# Side-chain substitutions in a nanobody against a beetle Kazal-like domain

The target is a Kazal-like domain-containing protein from Tenebrionidae, the darkling beetles; the sequence may be just one domain of it. The binder is a nanobody (VHH).

Target sequence: MGLNKLQSLLLASVFLILVSYQVEAEKSCVCSRIFAPVCASDGNTYANKCTFNCELKKQGQARSNLRIVKNEAC

Starting nanobody: QVQLQESGGGLVQPGGSLRLSCIASGRTSILLNIGWFRQVPGKERTFVSGINLRTDSPYYVNSVKGRFTISRDRAKNTVYLQMNSLKPEDTAVYYCAANTRRRKESYWGQGTQVTVSS

The two are predicted to dock like this:
Amino acid sequence: MGLNKLQSLLLASVFLILVSYQVEAEKSCVCSRIFAPVCASDGNTYANKCTFNCELKKQGQARSNLRIVKNEAC
Amino acid sequence: QVQLQESGGGLVQPGGSLRLSCIASGRTSILLNIGWFRQVPGKERTFVSGINLRTDSPYYVNSVKGRFTISRDRAKNTVYLQMNSLKPEDTAVYYCAANTRRRKESYWGQGTQVTVSS
Repeated sequence: MGLNKLQSLLLASVFLILVSYQVEAEKSCVCSRIFAPVCASDGNTYANKCTFNCELKKQGQARSNLRIVKNEAC
Repeated sequence: QVQLQESGGGLVQPGGSLRLSCIASGRTSILLNIGWFRQVPGKERTFVSGINLRTDSPYYVNSVKGRFTISRDRAKNTVYLQMNSLKPEDTAVYYCAANTRRRKESYWGQGTQVTVSS
């Protein structure tokens, strides 16, 4: 590996920061106990719109073609 | 009026299995889906699995896919959750829930405790 000690420490620090971001993003997506399923364009049924929006956010809204196609389960 | 009654909870070791049952009674013809939520003390109740009662199409959160299977017995108005490969993080009170056409109308059972522990 052509990386010196400082470069290796910086890469490890960036990796830990990125992993921490992923963990915190998942923890912040809390949905109410409403059972009102929706059918999405990926063929999945989500328990409610909030759960669907959590998945959309996780995929990155600008890059995702995920959409609600019915206000009911698939 | 609809009533939901859960059963089948208990204590099991990691890697073990449990089968939960949810019996629906009353005006069950108004129900569109039956499913399961779970709640750890101090946390919000979260969705686990559901089944579309018209199509019998099951659906799951990713953390239980491949380990849990939801099914129904139409004649008995009963929905089952087969829980395999149980992990300590599956420890929770499991609630049966059902919805109707009225999107803010949900029916809930009283819950059944599932404990996965050594």

The site consists mostly of the target's R33–P37 loop and its C-terminal residues N71–C74, beside a short strand containing T45. Numbering runs sequentially along each chain and follows no antibody scheme. Residues belong to the binder unless assigned to the target.

Every structure and binding outcome here was predicted by computer, not measured. Each candidate was built from the working design, the best so far, and compared with it.

## N33I and G35F

Predicted affinity fell sharply with these CDR1 substitutions. N33 had rested against target F35 and P37, while G35 grazed target F35. The candidate had no reliable pose, perhaps because a ring in place of glycine crowded the target's phenylalanine.

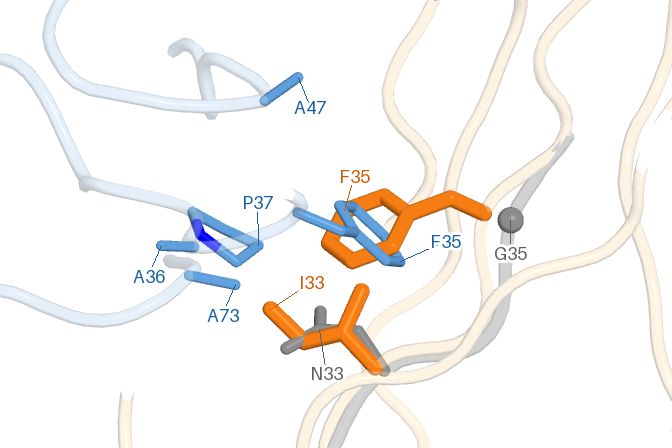
N33I and G35F overlaid on the earlier pose near target F35 and P37, with old side chains gray, new ones orange and target residues blue. Only one of the repeated predictions is pictured each time, with dashes for its possible hydrogen bonds; the text counts only contacts that most of the models share.

## N52Y and Y59S

This CDR2 pair caused a large drop in predicted affinity. N52 had hydrogen-bonded to the target's C74 backbone, and Y59 had covered target T45 and A73. No convincing complex formed; serine probably could not replace the ring's broad surface.

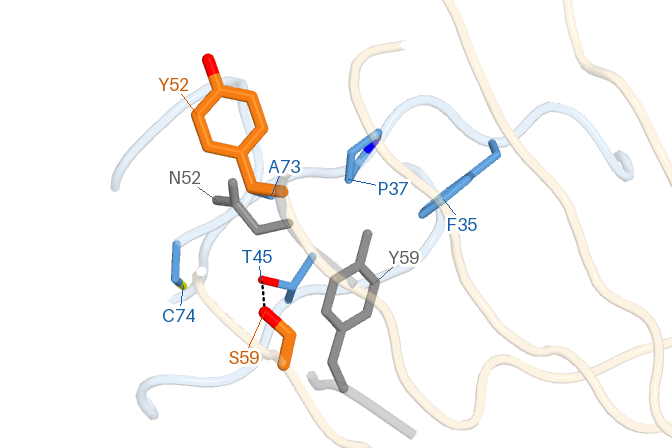
Y59S and N52Y near target T45, A73 and C74.

## N33L, I34V and N52D

Predicted affinity fell steeply, and the pose became uncertain. The first two positions had touched target F35. Aspartate 52 lacked the amide hydrogen-bond donor and may have been repelled by the target's acidic end.

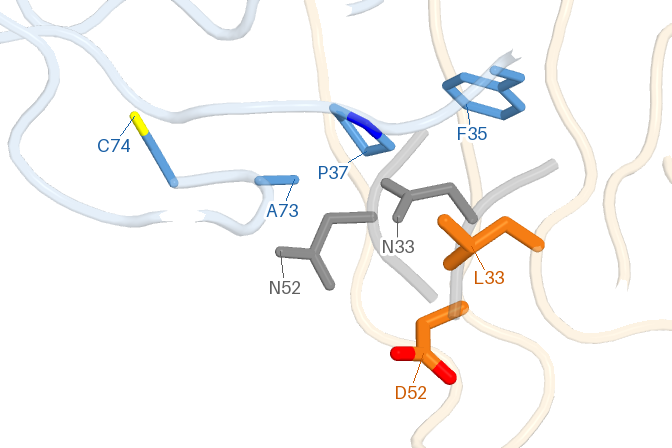
N33L and N52D near target F35, P37 and C74.

## N52Y and R103H

Together these greatly lowered predicted affinity. R103 in CDR3 had hydrogen-bonded to the backbone of target A36 and N71. Histidine may have been too short to bridge them, though without a dependable pose tyrosine 52 was equally suspect.

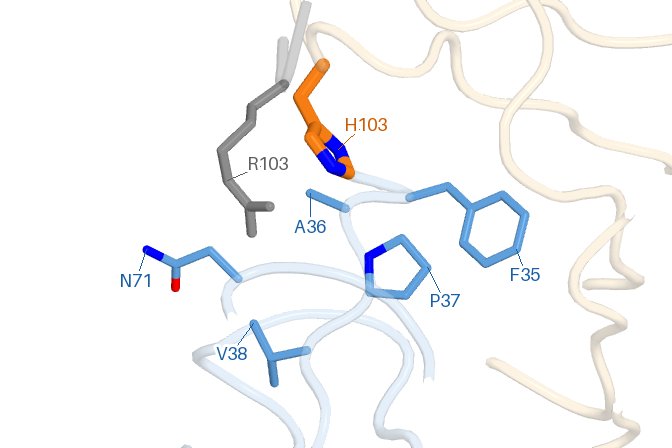
R103H overlaid on the earlier pose near target A36 and N71.

## N52L and N99F

The result was a steep fall in predicted affinity, with no settled binding mode. N99 in CDR3 had lain against target F35. Both new side chains were hydrophobic, and neither could hydrogen-bond as asparagine can.

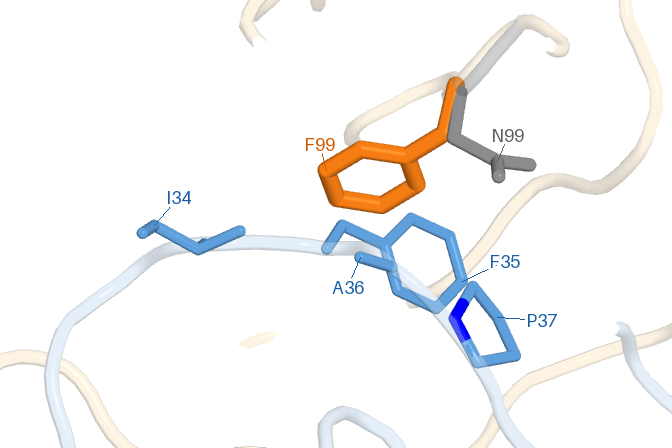
N99F overlaid on the earlier pose near target F35 and P37.

## N99P and S106T

Predicted affinity rose, and this candidate became the working design. Proline 99 reached target P37 as well as F35. S106 had only brushed target F35, whereas threonine lay against it and hydrogen-bonded to its backbone, the extra methyl plausibly improving the fit. Y59 also gained contact with target F35, and R103 with target P37.

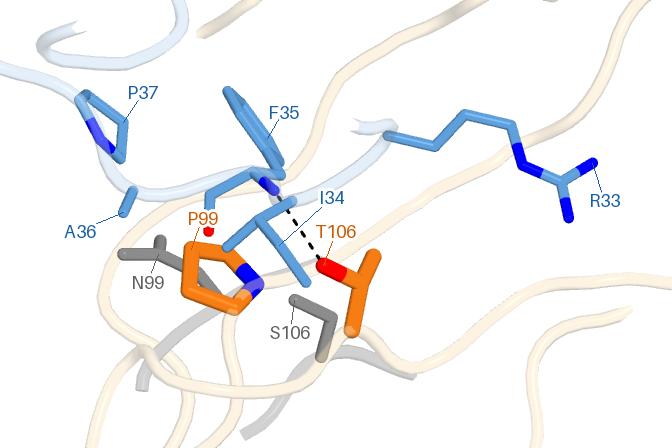
N99P and S106T beside target F35, A36 and P37.

## N33D, I34R and G35F

This trio sent predicted affinity far down, leaving no credible pose. All three positions had bordered target F35. Two new charges and a bulky ring may have been too much beside that nonpolar side chain.

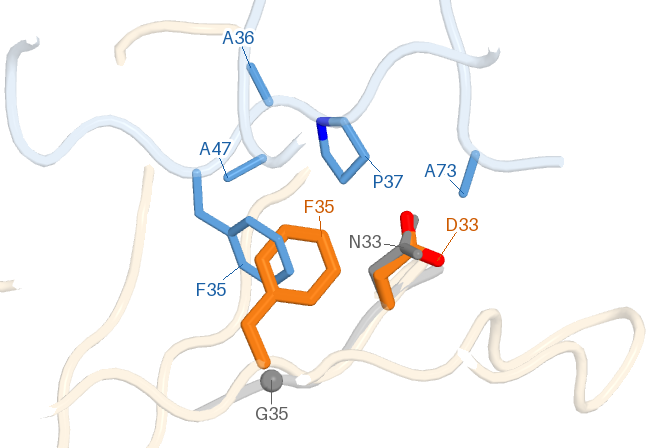
N33D and G35F overlaid on the earlier pose near target F35 and P37.

## I34V, N52R and P99N

Predicted affinity rose, and all three substitutions entered the working design. Arginine 52 traded the hydrogen bond to target C74 for a salt bridge with target E72, a natural partner for a long, positive side chain. The restored N99 gave up target P37 but hydrogen-bonded to the target's F35 backbone. Valine 34, like isoleucine, made only glancing contact.

Elsewhere, K104 reached target I34 and W108 bonded to the target's R33 backbone, while R103 lost its bond to target A36. No single substitution could be credited.

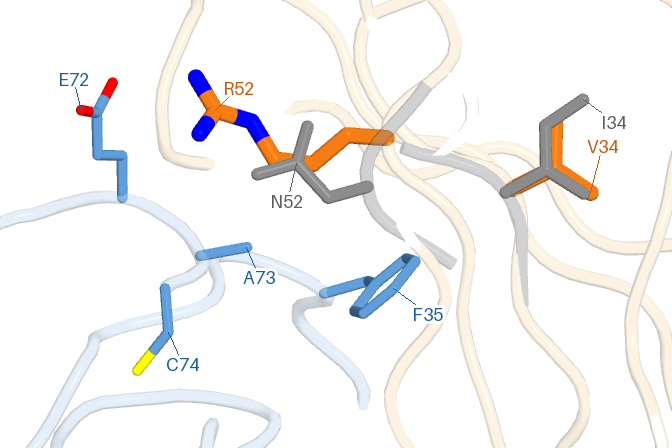
N52R and I34V near target F35, E72 and A73.

## N33L, R52S and Y59L

A large fall in predicted affinity followed, and the pose was unresolved. Serine could not reproduce R52's salt bridge, and leucine probably covered target T45 and A73 less well than tyrosine's flat ring.

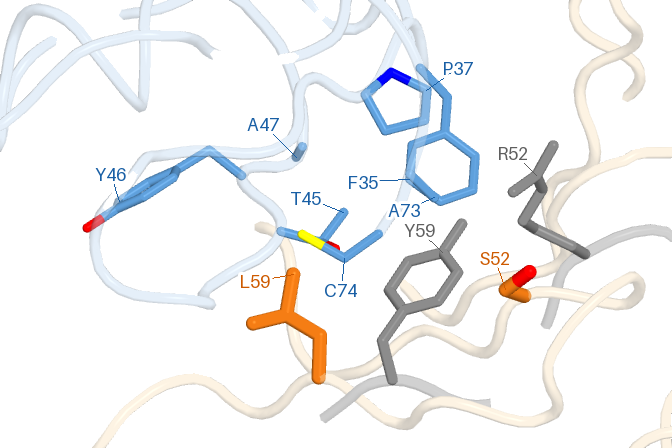
Y59L and R52S near target T45, A73 and C74.

## R52L, K104R and T106K

Predicted affinity dropped heavily, with no trustworthy complex. Position 104 stayed positive, but leucine removed the charge facing target E72. Lysine was probably also too long for T106's close fit against target F35.

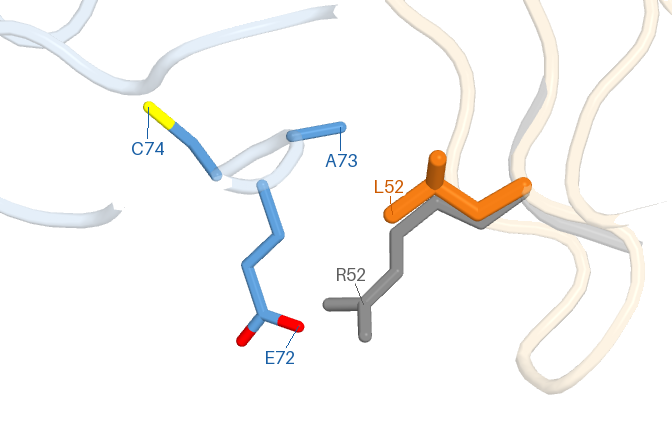
R52L overlaid on the earlier pose near target E72 and A73.

## R52W and K104I

These also cut predicted affinity sharply. R52 had paired with target E72, and K104 had leaned on target I34. Their rigid or branched replacements may have fitted poorly, but the pose was too uncertain to tell.

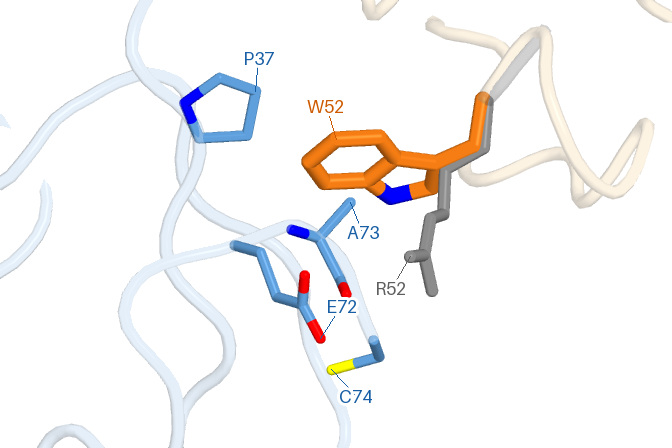
R52W overlaid on the earlier pose near target E72, A73 and C74.

## R52E, Y59E and R103L

Predicted affinity plunged, and no clear pose emerged. R103 had been touching the target loop only lightly. The likelier problem was the two glutamates, one facing acidic target E72 and the other replacing the ring over target T45 and A73.

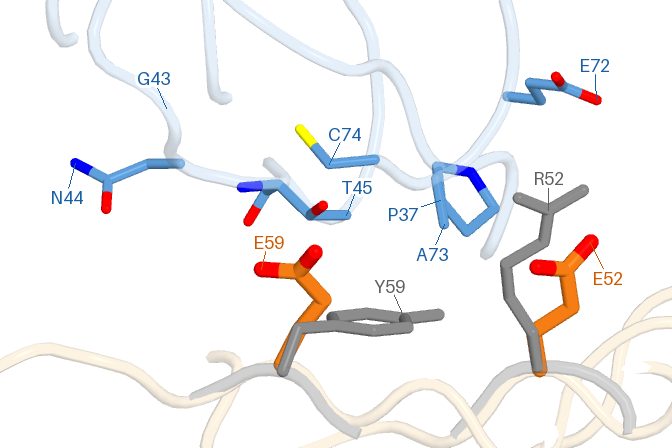
Y59E and R52E overlaid on the earlier pose near target T45, E72 and A73.

## G35N, Y59L and R103G

This combination lowered predicted affinity greatly and left the pose undefined. It added bulk beside target F35 while removing the tyrosine ring and the arginine's reach, any of which might have mattered.

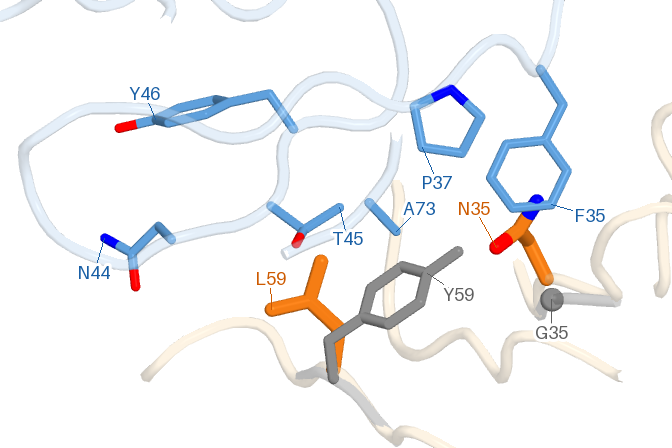
Y59L and G35N overlaid on the earlier pose near target F35, T45 and A73.

## G35E and R52S

Again predicted affinity fell steeply, without a reliable complex. Glutamate would have put a charge against the ring of target F35, while serine gave up the pairing with target E72.

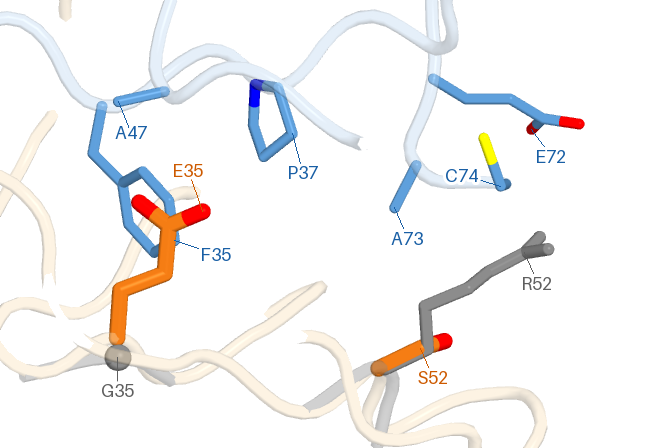
R52S and G35E overlaid on the earlier pose near target F35 and E72.

## G35M, R52Y and R103M

Predicted affinity was far lower, and the binding mode unclear. Two arginines near the target's loop and C-terminal end were gone. Methionine 35 fared no better than aromatic, polar or acidic replacements, suggesting a lack of room beside target F35.

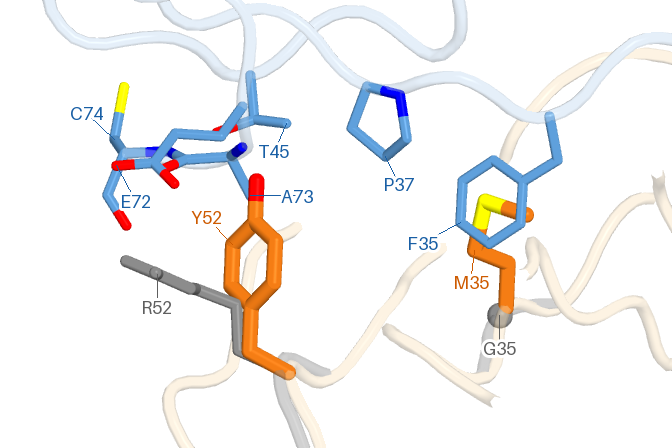
R52Y and G35M overlaid on the earlier pose near target F35, E72 and A73.

## N33E and T106S

Predicted affinity fell sharply, although a pose persisted. Glutamate 33 still touched target F35. Serine 106 kept the hydrogen bond to that residue's backbone but lost the packing, consistent with a role for threonine's methyl. R52 exchanged its salt bridge for a bond to the target's C74 backbone, and N62 gained one to target N44. These modest shifts did not fully explain so large a fall.

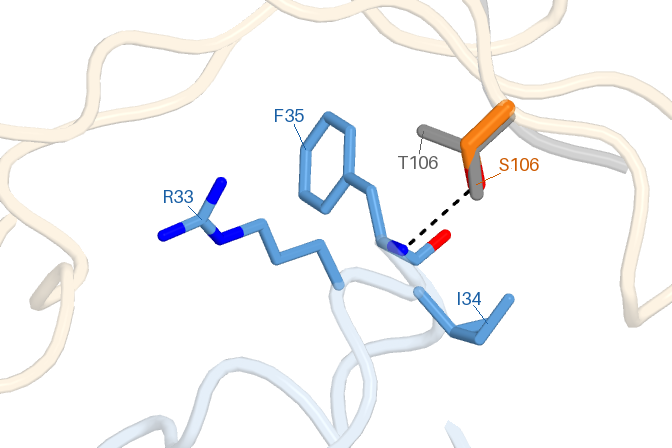
T106S beside target R33, I34 and F35.

## N33L, R52F and K104A

With these, predicted affinity dropped far, and no firm pose remained. Three polar side chains that had met target F35, E72 and I34 became nonpolar, removing their capacity for hydrogen bonds and charge pairing.

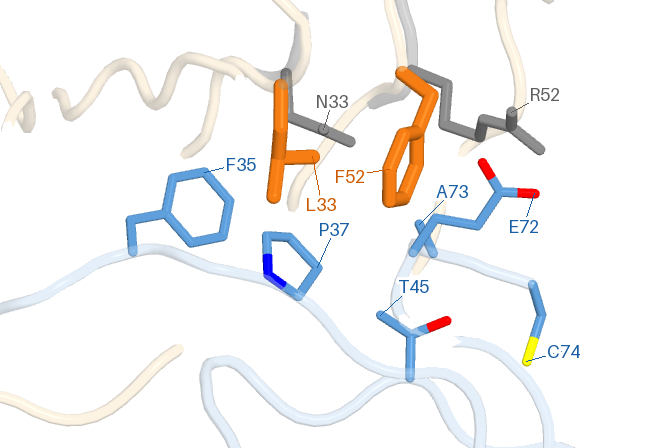
R52F and N33L overlaid on the earlier pose near target F35 and E72.

## L32G, N33D and R102N

Predicted affinity rose, and the candidate became the working design. Aspartate 33 lay against target F35 as asparagine had, while positions 32 and 102 made no lasting target contact before or after. R103, however, now hydrogen-bonded to the backbone of target A36 and P37, perhaps because the binder's loops had shifted.

R52's salt bridge and K104's contact with target I34 both disappeared, so neither seemed essential. N33D had earlier appeared in a steep fall alongside I34R and G35F, a reminder that combinations obscure individual effects.

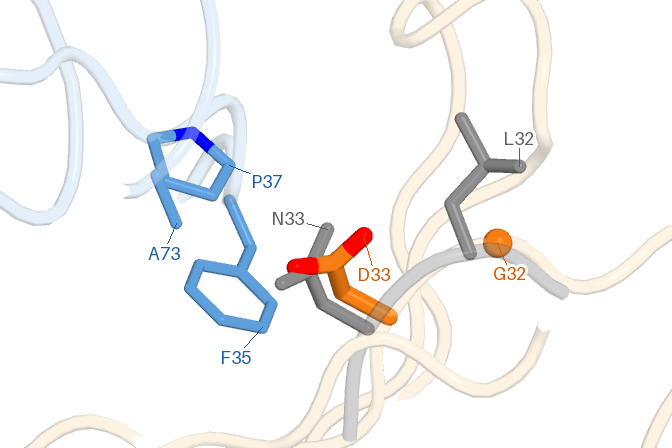
N33D and L32G near target F35, P37 and A73.

## What the target wants from a binder

That candidate was the best overall, with a confidently modelled interface and far higher predicted affinity than the start. It carried L32G, N33D, I34V, N52R, R102N and S106T.

Final nanobody: QVQLQESGGGLVQPGGSLRLSCIASGRTSILGDVGWFRQVPGKERTFVSGIRLRTDSPYYVNSVKGRFTISRDRAKNTVYLQMNSLKPEDTAVYYCAANTRNRKETYWGQGTQVTVSS

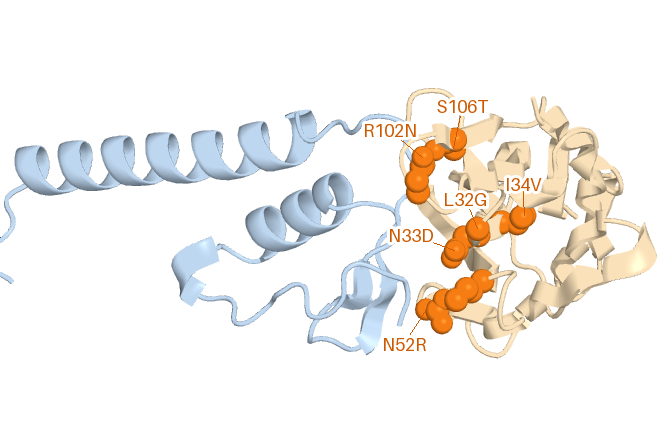
The final complex, with the target pale blue, the binder pale orange and side chains that differ from the start as orange spheres.

The predictions favored enclosing target F35 with the framework rings F37 and F47 and the compact polar side chains D33, N99 and T106, the last two also bonding to its backbone. Framework W108 lay against target R33 and bonded to its backbone.

Toward the target's C-terminal end, the predictions favored hydrogen-bond donors with reach. R52 bonded to the backbone of target A73, and R103 to that of target A36, P37 and N71. The ring of Y59 covered target P37, T45 and A73.

They disfavored any side chain tried in place of G35, aliphatic residues or glutamate at 33, and hydrophobic, aromatic or acidic residues or serine at 52. Replacing Y59, R103 or T106 also accompanied large predicted losses. Since every substitution came with others, these preferences remain inferences from combinations.